# Side chain swaps in a nanobody against a Leptospira enzyme

The target is holo-[acyl-carrier-protein] synthase from Leptospira interrogans serogroup Icterohaemorrhagiae serovar copenhageni: MKISVGNDIVENSRIRDLLEKHGDRFLKRVFSESEREYCSNRKDPIPHLSGRFCVKEAFIKAIEPGDHVILDMREIELFGKEFGKKELVLHGKSKELFLTKGYSGCSVSISHAENYSTAVVVLYKE

The starting binder is a nanobody (VHH): QVQLQESGGGLVQAGGSLRLSCAASGSISNFAIVGWYRQAPGKQREFVAISVGGSTDYAGSVKGRFTISRDNAKNTVYLQMNSLEPEDTAVYYCNVNQRSGDYWGQGTQVTVSA

Co-folded model of the target and the binder:
């Protein structure tokens, strides 16, 4: 079994600042409709948005797309209900790259605190 | 610290084209939020274009005429400006927002003559 790992951490205030400055331009370009819907139902959406931002960055570190490839962040989606396991769902070029590199599966975990959010993405193949 | 330097501005006749470049002194991350803004004399700085995670958006007044792009290997952001109009005359600023900071260039003048 071969494993690639990516992780990321972000200050929640950075995500708050981006949302204040760009509003829907930021939200609709980074997060899928499902992700936006989930986060908007939270009392404070910022840590949840920050965690999903970290998932996308962690995936990029794990997949290593190369200097000439820029992936659409909405293709790297955290899916799951409030209670239960979250899973990484890939679409478009991000899914094609995952398959082309021969990965058979992935795992994801996110956490957030008052000031920070973090995520780990693990890609694996036999 | 990342320093940004814009280039490619100048004087052009209406209907013409210019390509602005914004060279970064350091790495621009894949999910950096990059953008172009402009400021005409006596006006507030206004949004022109943004690129976020491979997705782009534009101010209504430039949509269809301007295209933001970037080359990660060269740490450079571009703004292709076509069908220029006198109303596009302004100082154009490059912006990069990433984990290490929010960086702005010094600006490059674009002047569109009738």
């Amino acid at each position: 079994m071969k494993i690639s790992v990516g992780n990321d951490i972000v200050e929640n205030s950075r995500i708050r600042d981006l949302l204040e400055k760009h509003g829907d331009r930021f939200l609709k370009r980074v997060f899928s409709e499902s992700e936006r819907e989930y986060c908007s139902n939270r009392k404070d959406p910022i840590p949840h948005l920050s965690g999903r931002f970290c998932v996308k960055e962690a995936f990029i570190k794990a997949i290593e797309p190369g200097d000439h490839v820029i992936l659409d962040m909405r293709e790297i989606e955290l899916f799951g209900k409030e209670f239960g396991k979250k899973e990484l769902v890939l679409h478009g070029k991000s899914k094609e790259l995952f398959l082309t590199k021969g990965y058979s599966g992935c795992s994801v975990s996110i956490s957030h605190a008052e000031n920070y959010s973090t995520a780990v993405v693990v890609l694996y193949k036999e | 610290q990342v320093q940004l330097q814009e280039s490619g501005g100048g004087l052009v006749q209406a209907g013409g084209s210019l390509r602005l470049s914004c060279a970064a002194s350091g790495s621009i991350s894949n999910f950096a939020i990059v953008g172009w803004y402009r400021q005409a004399p006596g006006k507030q700085r206004e949004f022109v274009a943004i690129s976020v995670g491979g997705s782009t958006d534009y101010a209504g007044s430039v949509k269809g005429r301007f295209t933001i792009s970037r080359d990660n290997a060269k740490n450079t952001v571009y703004l292709q400006m076509n069908s220029l109009e006198p109303e596009d005359t302004a100082v154009y600023y490059c912006n990069v927002n990433q984990r290490s900071g929010d960086y702005w260039g010094q600006g490059t003048q674009v002047t569109v003559s009738a």

The site is largely helical and rich in positive charge. The target's R14, K21, R25, R29, K61 and R74 lie among greasy residues such as L18, F26, V30, I60 and M73, with the acidic D8 and E57 also present. The nanobody meets this surface with all three CDR loops and its framework residue F47. Numbering runs sequentially along each chain and follows no antibody scheme.

Every structure and binding effect here is computed, not measured. Each round makes one swap in the nanobody and compares it with the baseline, the best design so far.

Round 1. D57I changes a CDR2 aspartate that lies against the target's R25 and R29 and forms salt bridges with both. The variant's predicted affinity is far lower than the baseline's, so D57 stays. The model cannot place this nanobody on the target with confidence, which leaves no new contacts to read. The likely problem is that isoleucine offers the arginines no negative charge.

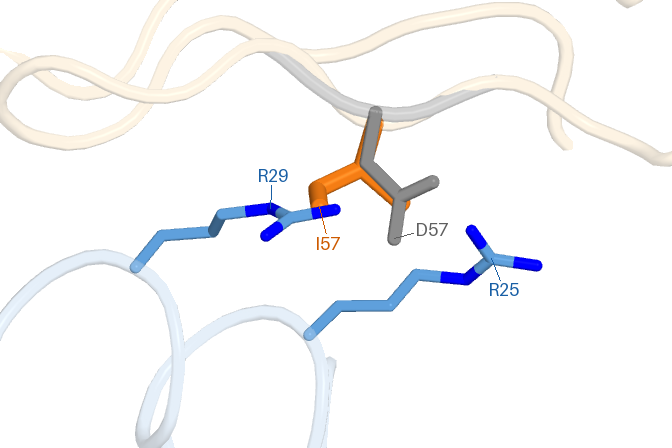
D57I laid onto the earlier design's pose near the target's R25 and R29, with the old side chain in gray, the new one in orange and target residues in blue. In every panel, a dashed line is a polar contact in that particular model; the text follows the consensus of the predictions, so the two can differ.

Round 2. G53F puts a ring on a CDR2 glycine whose backbone hydrogen-bonds to the backbone of the target's M73. The swap is predicted to destabilize the complex and is dropped. The new ring rests against M73 and the target's own F53, and the nanobody's Y37 gains a hydrogen bond to the target's H22. However, the backbone bond disappears, as does the contact between the nanobody's V52 and the target's V30. A side chain here probably stops the two backbones from pairing.

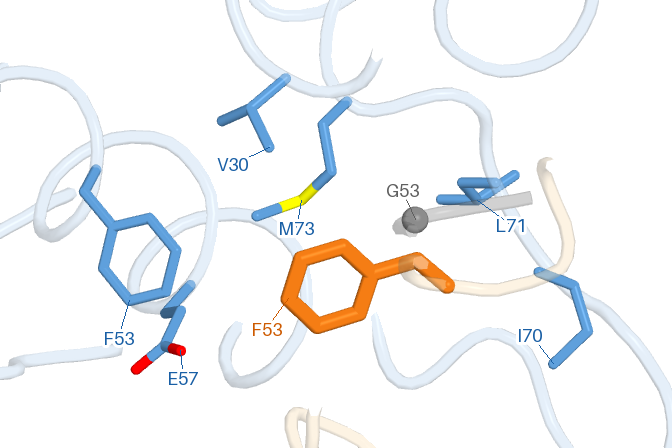
G53F with the target's V30, F53, E57, I70, L71 and M73.

Round 3. D57S replaces the aspartate that pairs with the target's R25 and R29 with a small polar residue. The complex is predicted to form much less readily, and the baseline stands. Again, no reliable binding pose emerges. Serine can make hydrogen bonds but fares as poorly as isoleucine, which suggests that this position needs the charge itself.

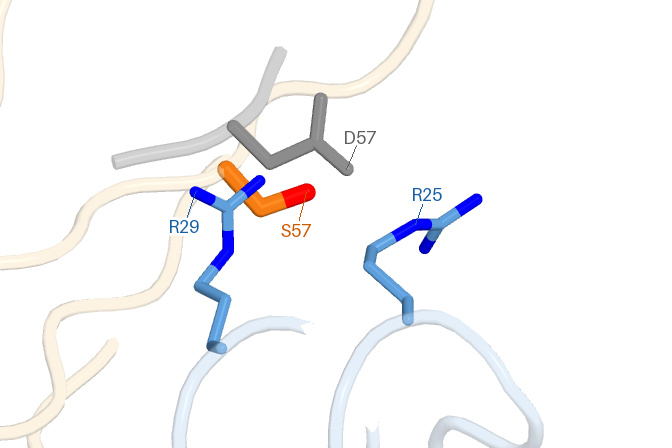
D57S with the target's R25 and R29.

Round 4. R99K alters a CDR3 arginine that forms a salt bridge with the target's D8, hydrogen-bonds to the backbone of I9 and sits close to the similarly charged K61. Predicted affinity is higher, and this variant becomes the baseline. Lysine keeps the D8 bridge and remains near K61, but lacks the I9 bond. The nanobody's V52 also loses touch with the target's V30, and its D102 loses a salt bridge to K21. These losses do not explain a gain, though the slimmer lysine may fit this charged spot more easily.

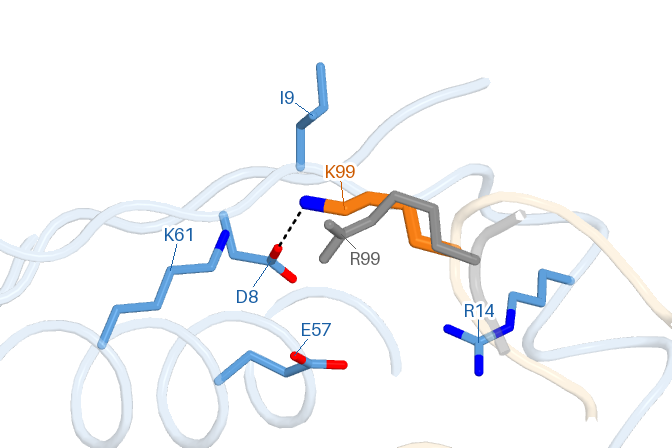
R99K with the target's D8, I9, R14, E57 and K61.

Round 5. S55F enlarges a CDR2 serine that, in the current baseline, only grazes the target's R29 and R74. In the model this strongly destabilizes the complex, so serine stays. The variant has no dependable pose to inspect. One possibility is that a bulky, nonpolar ring is a poor match for a spot flanked by arginines.

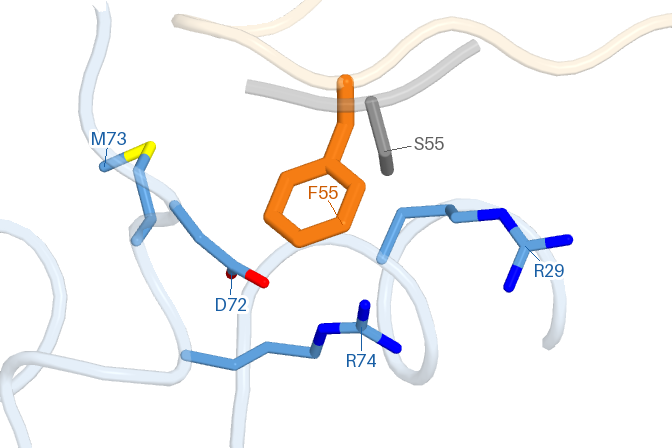
S55F with the target's R29, D72, M73 and R74.

Round 6. Y58F removes the hydroxyl from a CDR2 tyrosine that makes only faint contact with the target's R25. The complex is expected to form about as readily as before, and the swap is not kept. The backbone at position 58 now hydrogen-bonds to R25, and the nanobody's V52 regains contact with the target's V30. Neither brings a clear benefit, and the hydroxyl seems to matter little.

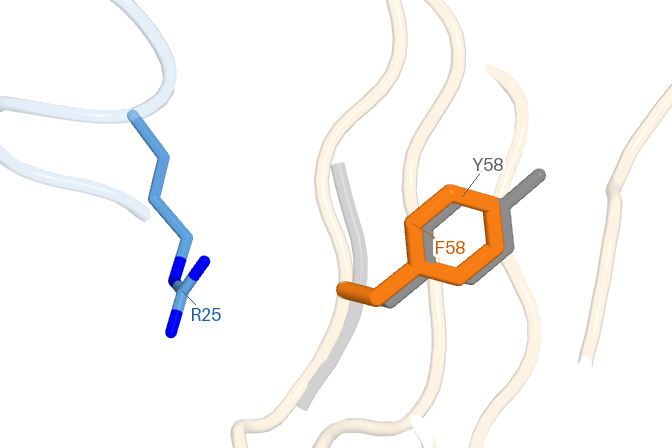
Y58F with the target's R25.

Round 7. S55T adds a methyl group to the serine at the edge of the target's R29 and R74. Predicted affinity is similar to the baseline's, and S55 is retained. Threonine brushes the same arginines as well as D72, while the nanobody's K99 picks up a salt bridge to the target's E57. It is probably tolerated because it stays small and neutral and keeps a hydroxyl.

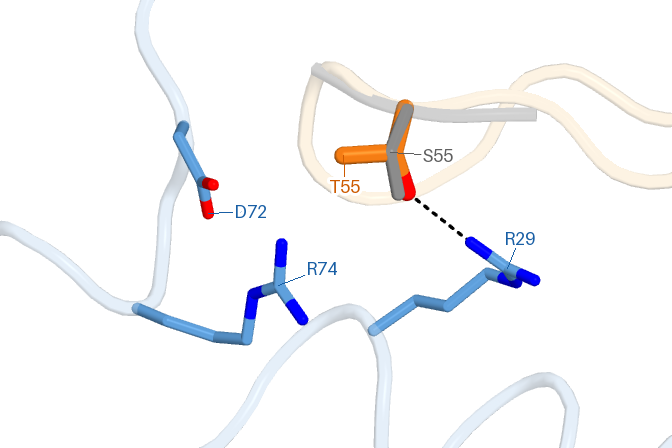
S55T with the target's R29, D72 and R74.

Round 8. N30G strips the side chain from a CDR1 asparagine that rests on the target's I60. The swap is predicted to stabilize the complex and joins R99K in the baseline. Glycine makes no lasting contact with the target, but the nanobody's K99 gains the salt bridge to E57. That bridge also appeared in round 7 without a clear benefit, so it is unlikely to be the whole story. Glycine may let the loop relax, or may help by removing a polar group from beside the greasy I60.

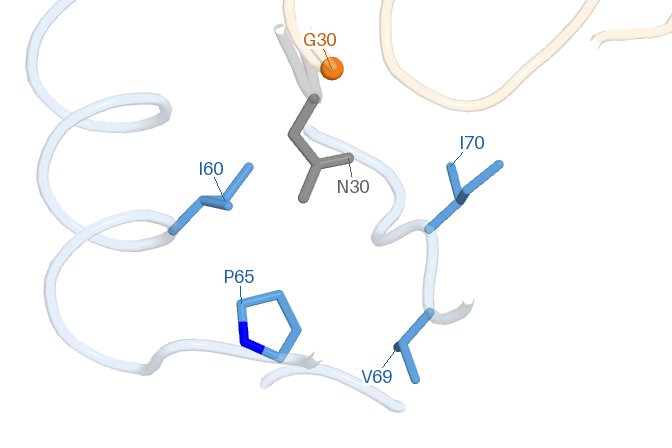
N30G with the target's I60, P65, V69 and I70.

Round 9. V52T trades a methyl for a hydroxyl on a CDR2 valine that leans against the target's R29. The modelled complex forms less readily, and valine stays. Threonine hydrogen-bonds to the backbone of R29 and touches both R29 and V30. The nanobody's Y37 gains contact and a hydrogen bond with the target's H22, and its S55 settles against R29. Next door, though, G53 loses its backbone bond to the target's M73. That loss, along with a polar group beside greasy V30, may outweigh the additions.

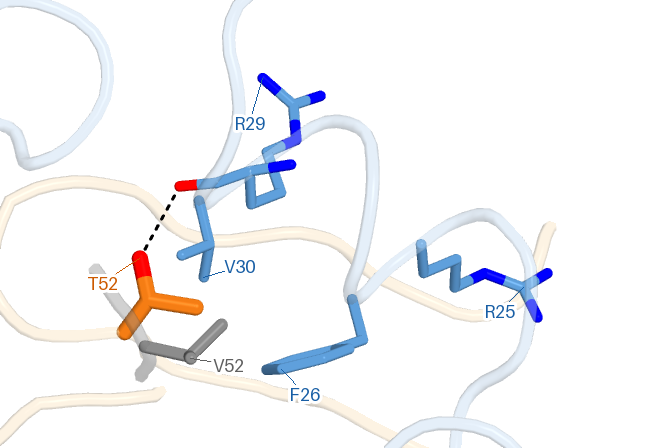
V52T with the target's R25, F26, R29 and V30.

Round 10. N97D puts a negative charge on a CDR3 asparagine that hydrogen-bonds to the target's R14 and touches L18. Predicted affinity is lower, so the swap is set aside. Aspartate forms salt bridges with R14 and K21, hydrogen-bonds to H22 and still touches L18. Elsewhere, the nanobody's I33 reaches the target's H22 and the backbone of its Q98 bonds to R14, while its F31 loses contact with K61. The contacts alone do not account for the result. Pulling a charge out of water next to L18 may cost more than the bridges repay.

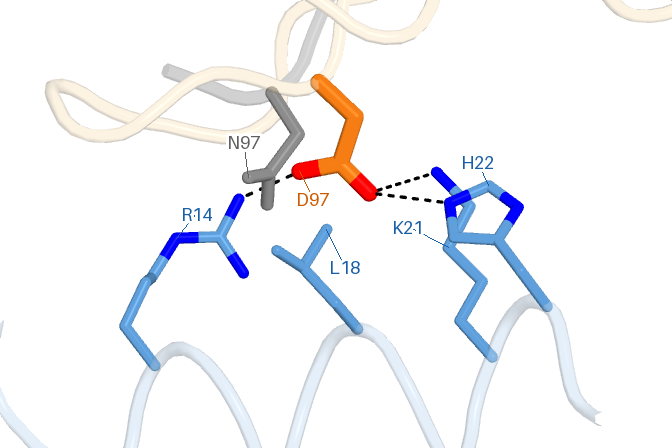
N97D with the target's R14, L18, K21 and H22.

Round 11. I33L moves the branch point of a CDR1 isoleucine that sits against the target's L18 and F26. The computed effect is a less stable complex, and I33 remains. Leucine keeps F26 but exchanges L18 for H22, while the nanobody's V52 and S55 gain contact with the target's V30 and R29, respectively. The two side chains are equally large and similarly greasy, so shape probably decides, with isoleucine better placed to reach L18.

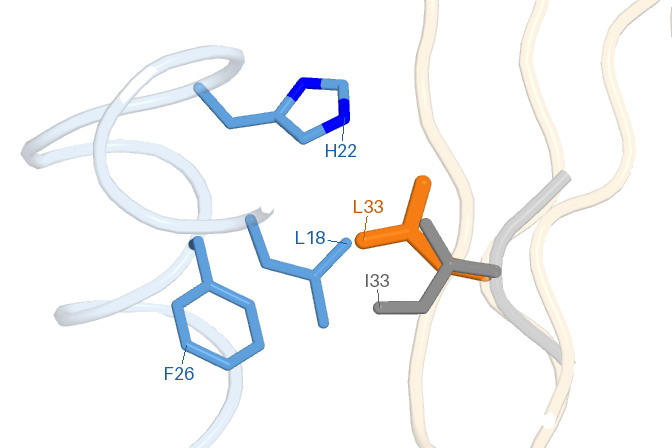
I33L with the target's L18, H22 and F26.

Round 12. V52I adds a carbon to the valine that rests on the target's R29. The complex is predicted to form more readily, and the swap enters the baseline alongside R99K and N30G. Isoleucine reaches F26 and V30 as well as R29, and the nanobody's I50 gains contact with the target's R25. In exchange, the nanobody's I33 leaves F26, its N97 leaves L18, and its T56 loses a backbone hydrogen bond to R29. Taken with the threonine result, this suggests a hydrophobic patch that rewards a little more nonpolar bulk.

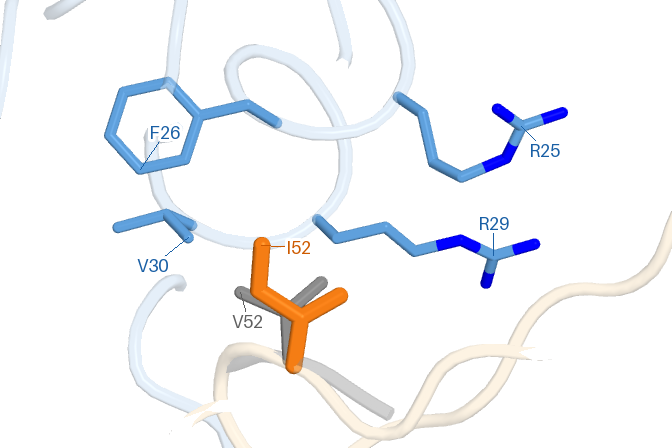
V52I with the target's R25, F26, R29 and V30.

Round 13. S55A removes the hydroxyl from the serine, which still lies only lightly against the target's R29 and R74. Predicted affinity falls below the baseline's, and serine stays. Alanine skims the same residues, so the contacts offer no explanation. Since threonine was tolerated, the hydroxyl may support the loop's shape or suit the polar surroundings.

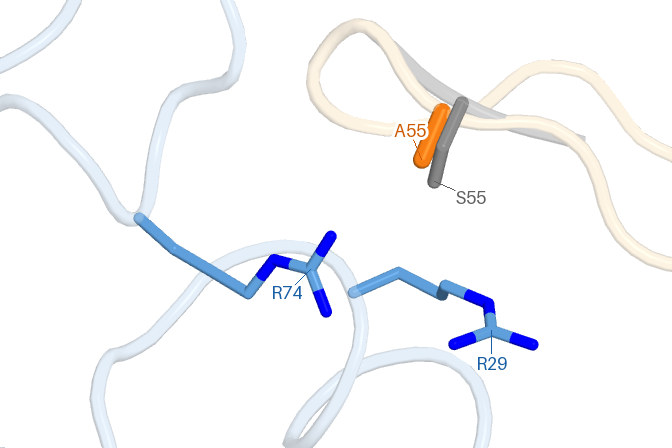
S55A with the target's R29 and R74.

Round 14. S55D places an acid at that same position, just within reach of the target's R29 and R74. The swap is predicted to destabilize the complex greatly and is discarded. Aspartate does form a salt bridge with R74 and presses against R29, so the drop is hard to read from its contacts. The extra charge might disturb the loop or compete with the nanobody's nearby D57 for R29.

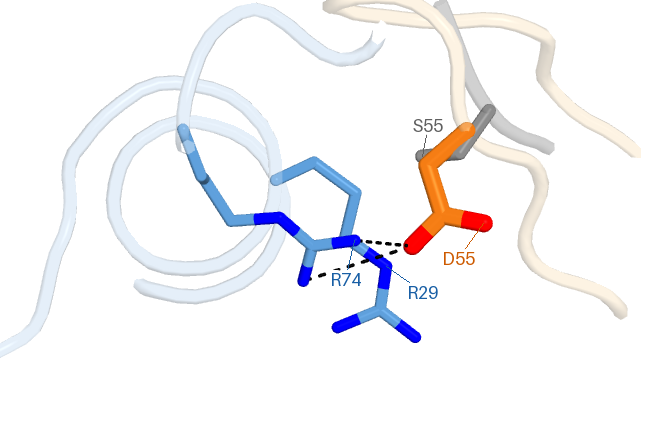
S55D with the target's R29 and R74.

Round 15. S55H sets a polar ring in place of the serine that skirts the target's R29 and R74. In the model the complex forms less readily, leaving the baseline unchanged. Histidine lies against R29, D72 and R74 and hydrogen-bonds to the last two, while the nanobody's I50 loses the target's R25. The ring may nudge CDR2 out of position. Across the swaps here, a small, neutral side chain with a hydroxyl seems to matter more than added contacts.

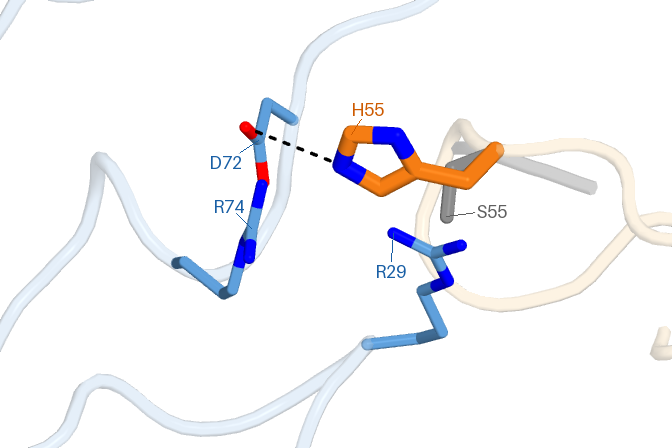
S55H with the target's R29, D72 and R74.

Round 16. G53I puts a branched side chain on the glycine that pairs with the backbone of the target's M73. Predicted affinity is far lower, and glycine is kept. Isoleucine touches M73, but the backbone hydrogen bond is gone. The nanobody's I33 regains the target's F26, and its Y37 touches K21 and hydrogen-bonds to H22. As with phenylalanine, side chain packing seems a poor substitute for the close backbone approach that glycine allows.

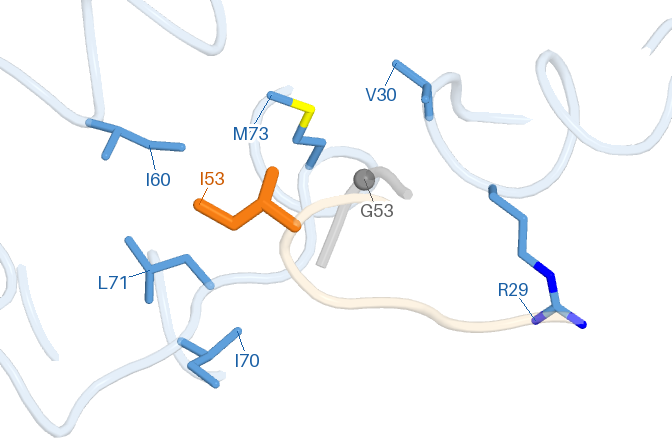
G53I with the target's R29, V30, I60, I70, L71 and M73.

The best design overall carries N30G, V52I and R99K: QVQLQESGGGLVQAGGSLRLSCAASGSISGFAIVGWYRQAPGKQREFVAISIGGSTDYAGSVKGRFTISRDNAKNTVYLQMNSLEPEDTAVYYCNVNQKSGDYWGQGTQVTVSA

It is predicted to bind far better than the starting nanobody, although confidence in its modelled interface is only moderate.

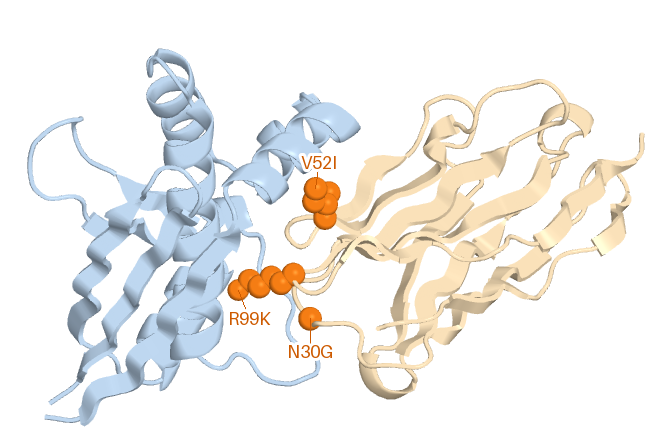
The whole final complex, with the target in pale blue, the nanobody in pale orange and the side chains that differ from the start as orange spheres.

So what does this target want from a binder? In CDR2, the predictions favor an acid at position 57 to pair with the target's R25 and R29, and glycine at 53 to bond with the backbone of M73. They prefer isoleucine at 52 to cover the target's F26, R29 and V30, and serine or threonine at 55.

In CDR1, they favor glycine at 30 and isoleucine at 33, the latter against the target's L18. In CDR3, they favor a neutral asparagine at 97 bonding to the target's R14, and lysine at 99. In the final model, that lysine bridges the target's D8 and E57 and bonds to the backbone of I9, though it remains near K61. The nanobody's F31 (on E57, I60 and K61), F47 (on R25), I50 (on H22 and R25) and D102 (paired with K21) complete the interface, but were never swapped.

The predictions argue against removing the charge at 57, adding bulk at 53, making 52 polar, using leucine at 33, or giving 55 a ring or taking away its hydroxyl. They also warn against adding acids just because the site is positive: aspartate at 55 or 97 makes new salt bridges and still lowers predicted affinity.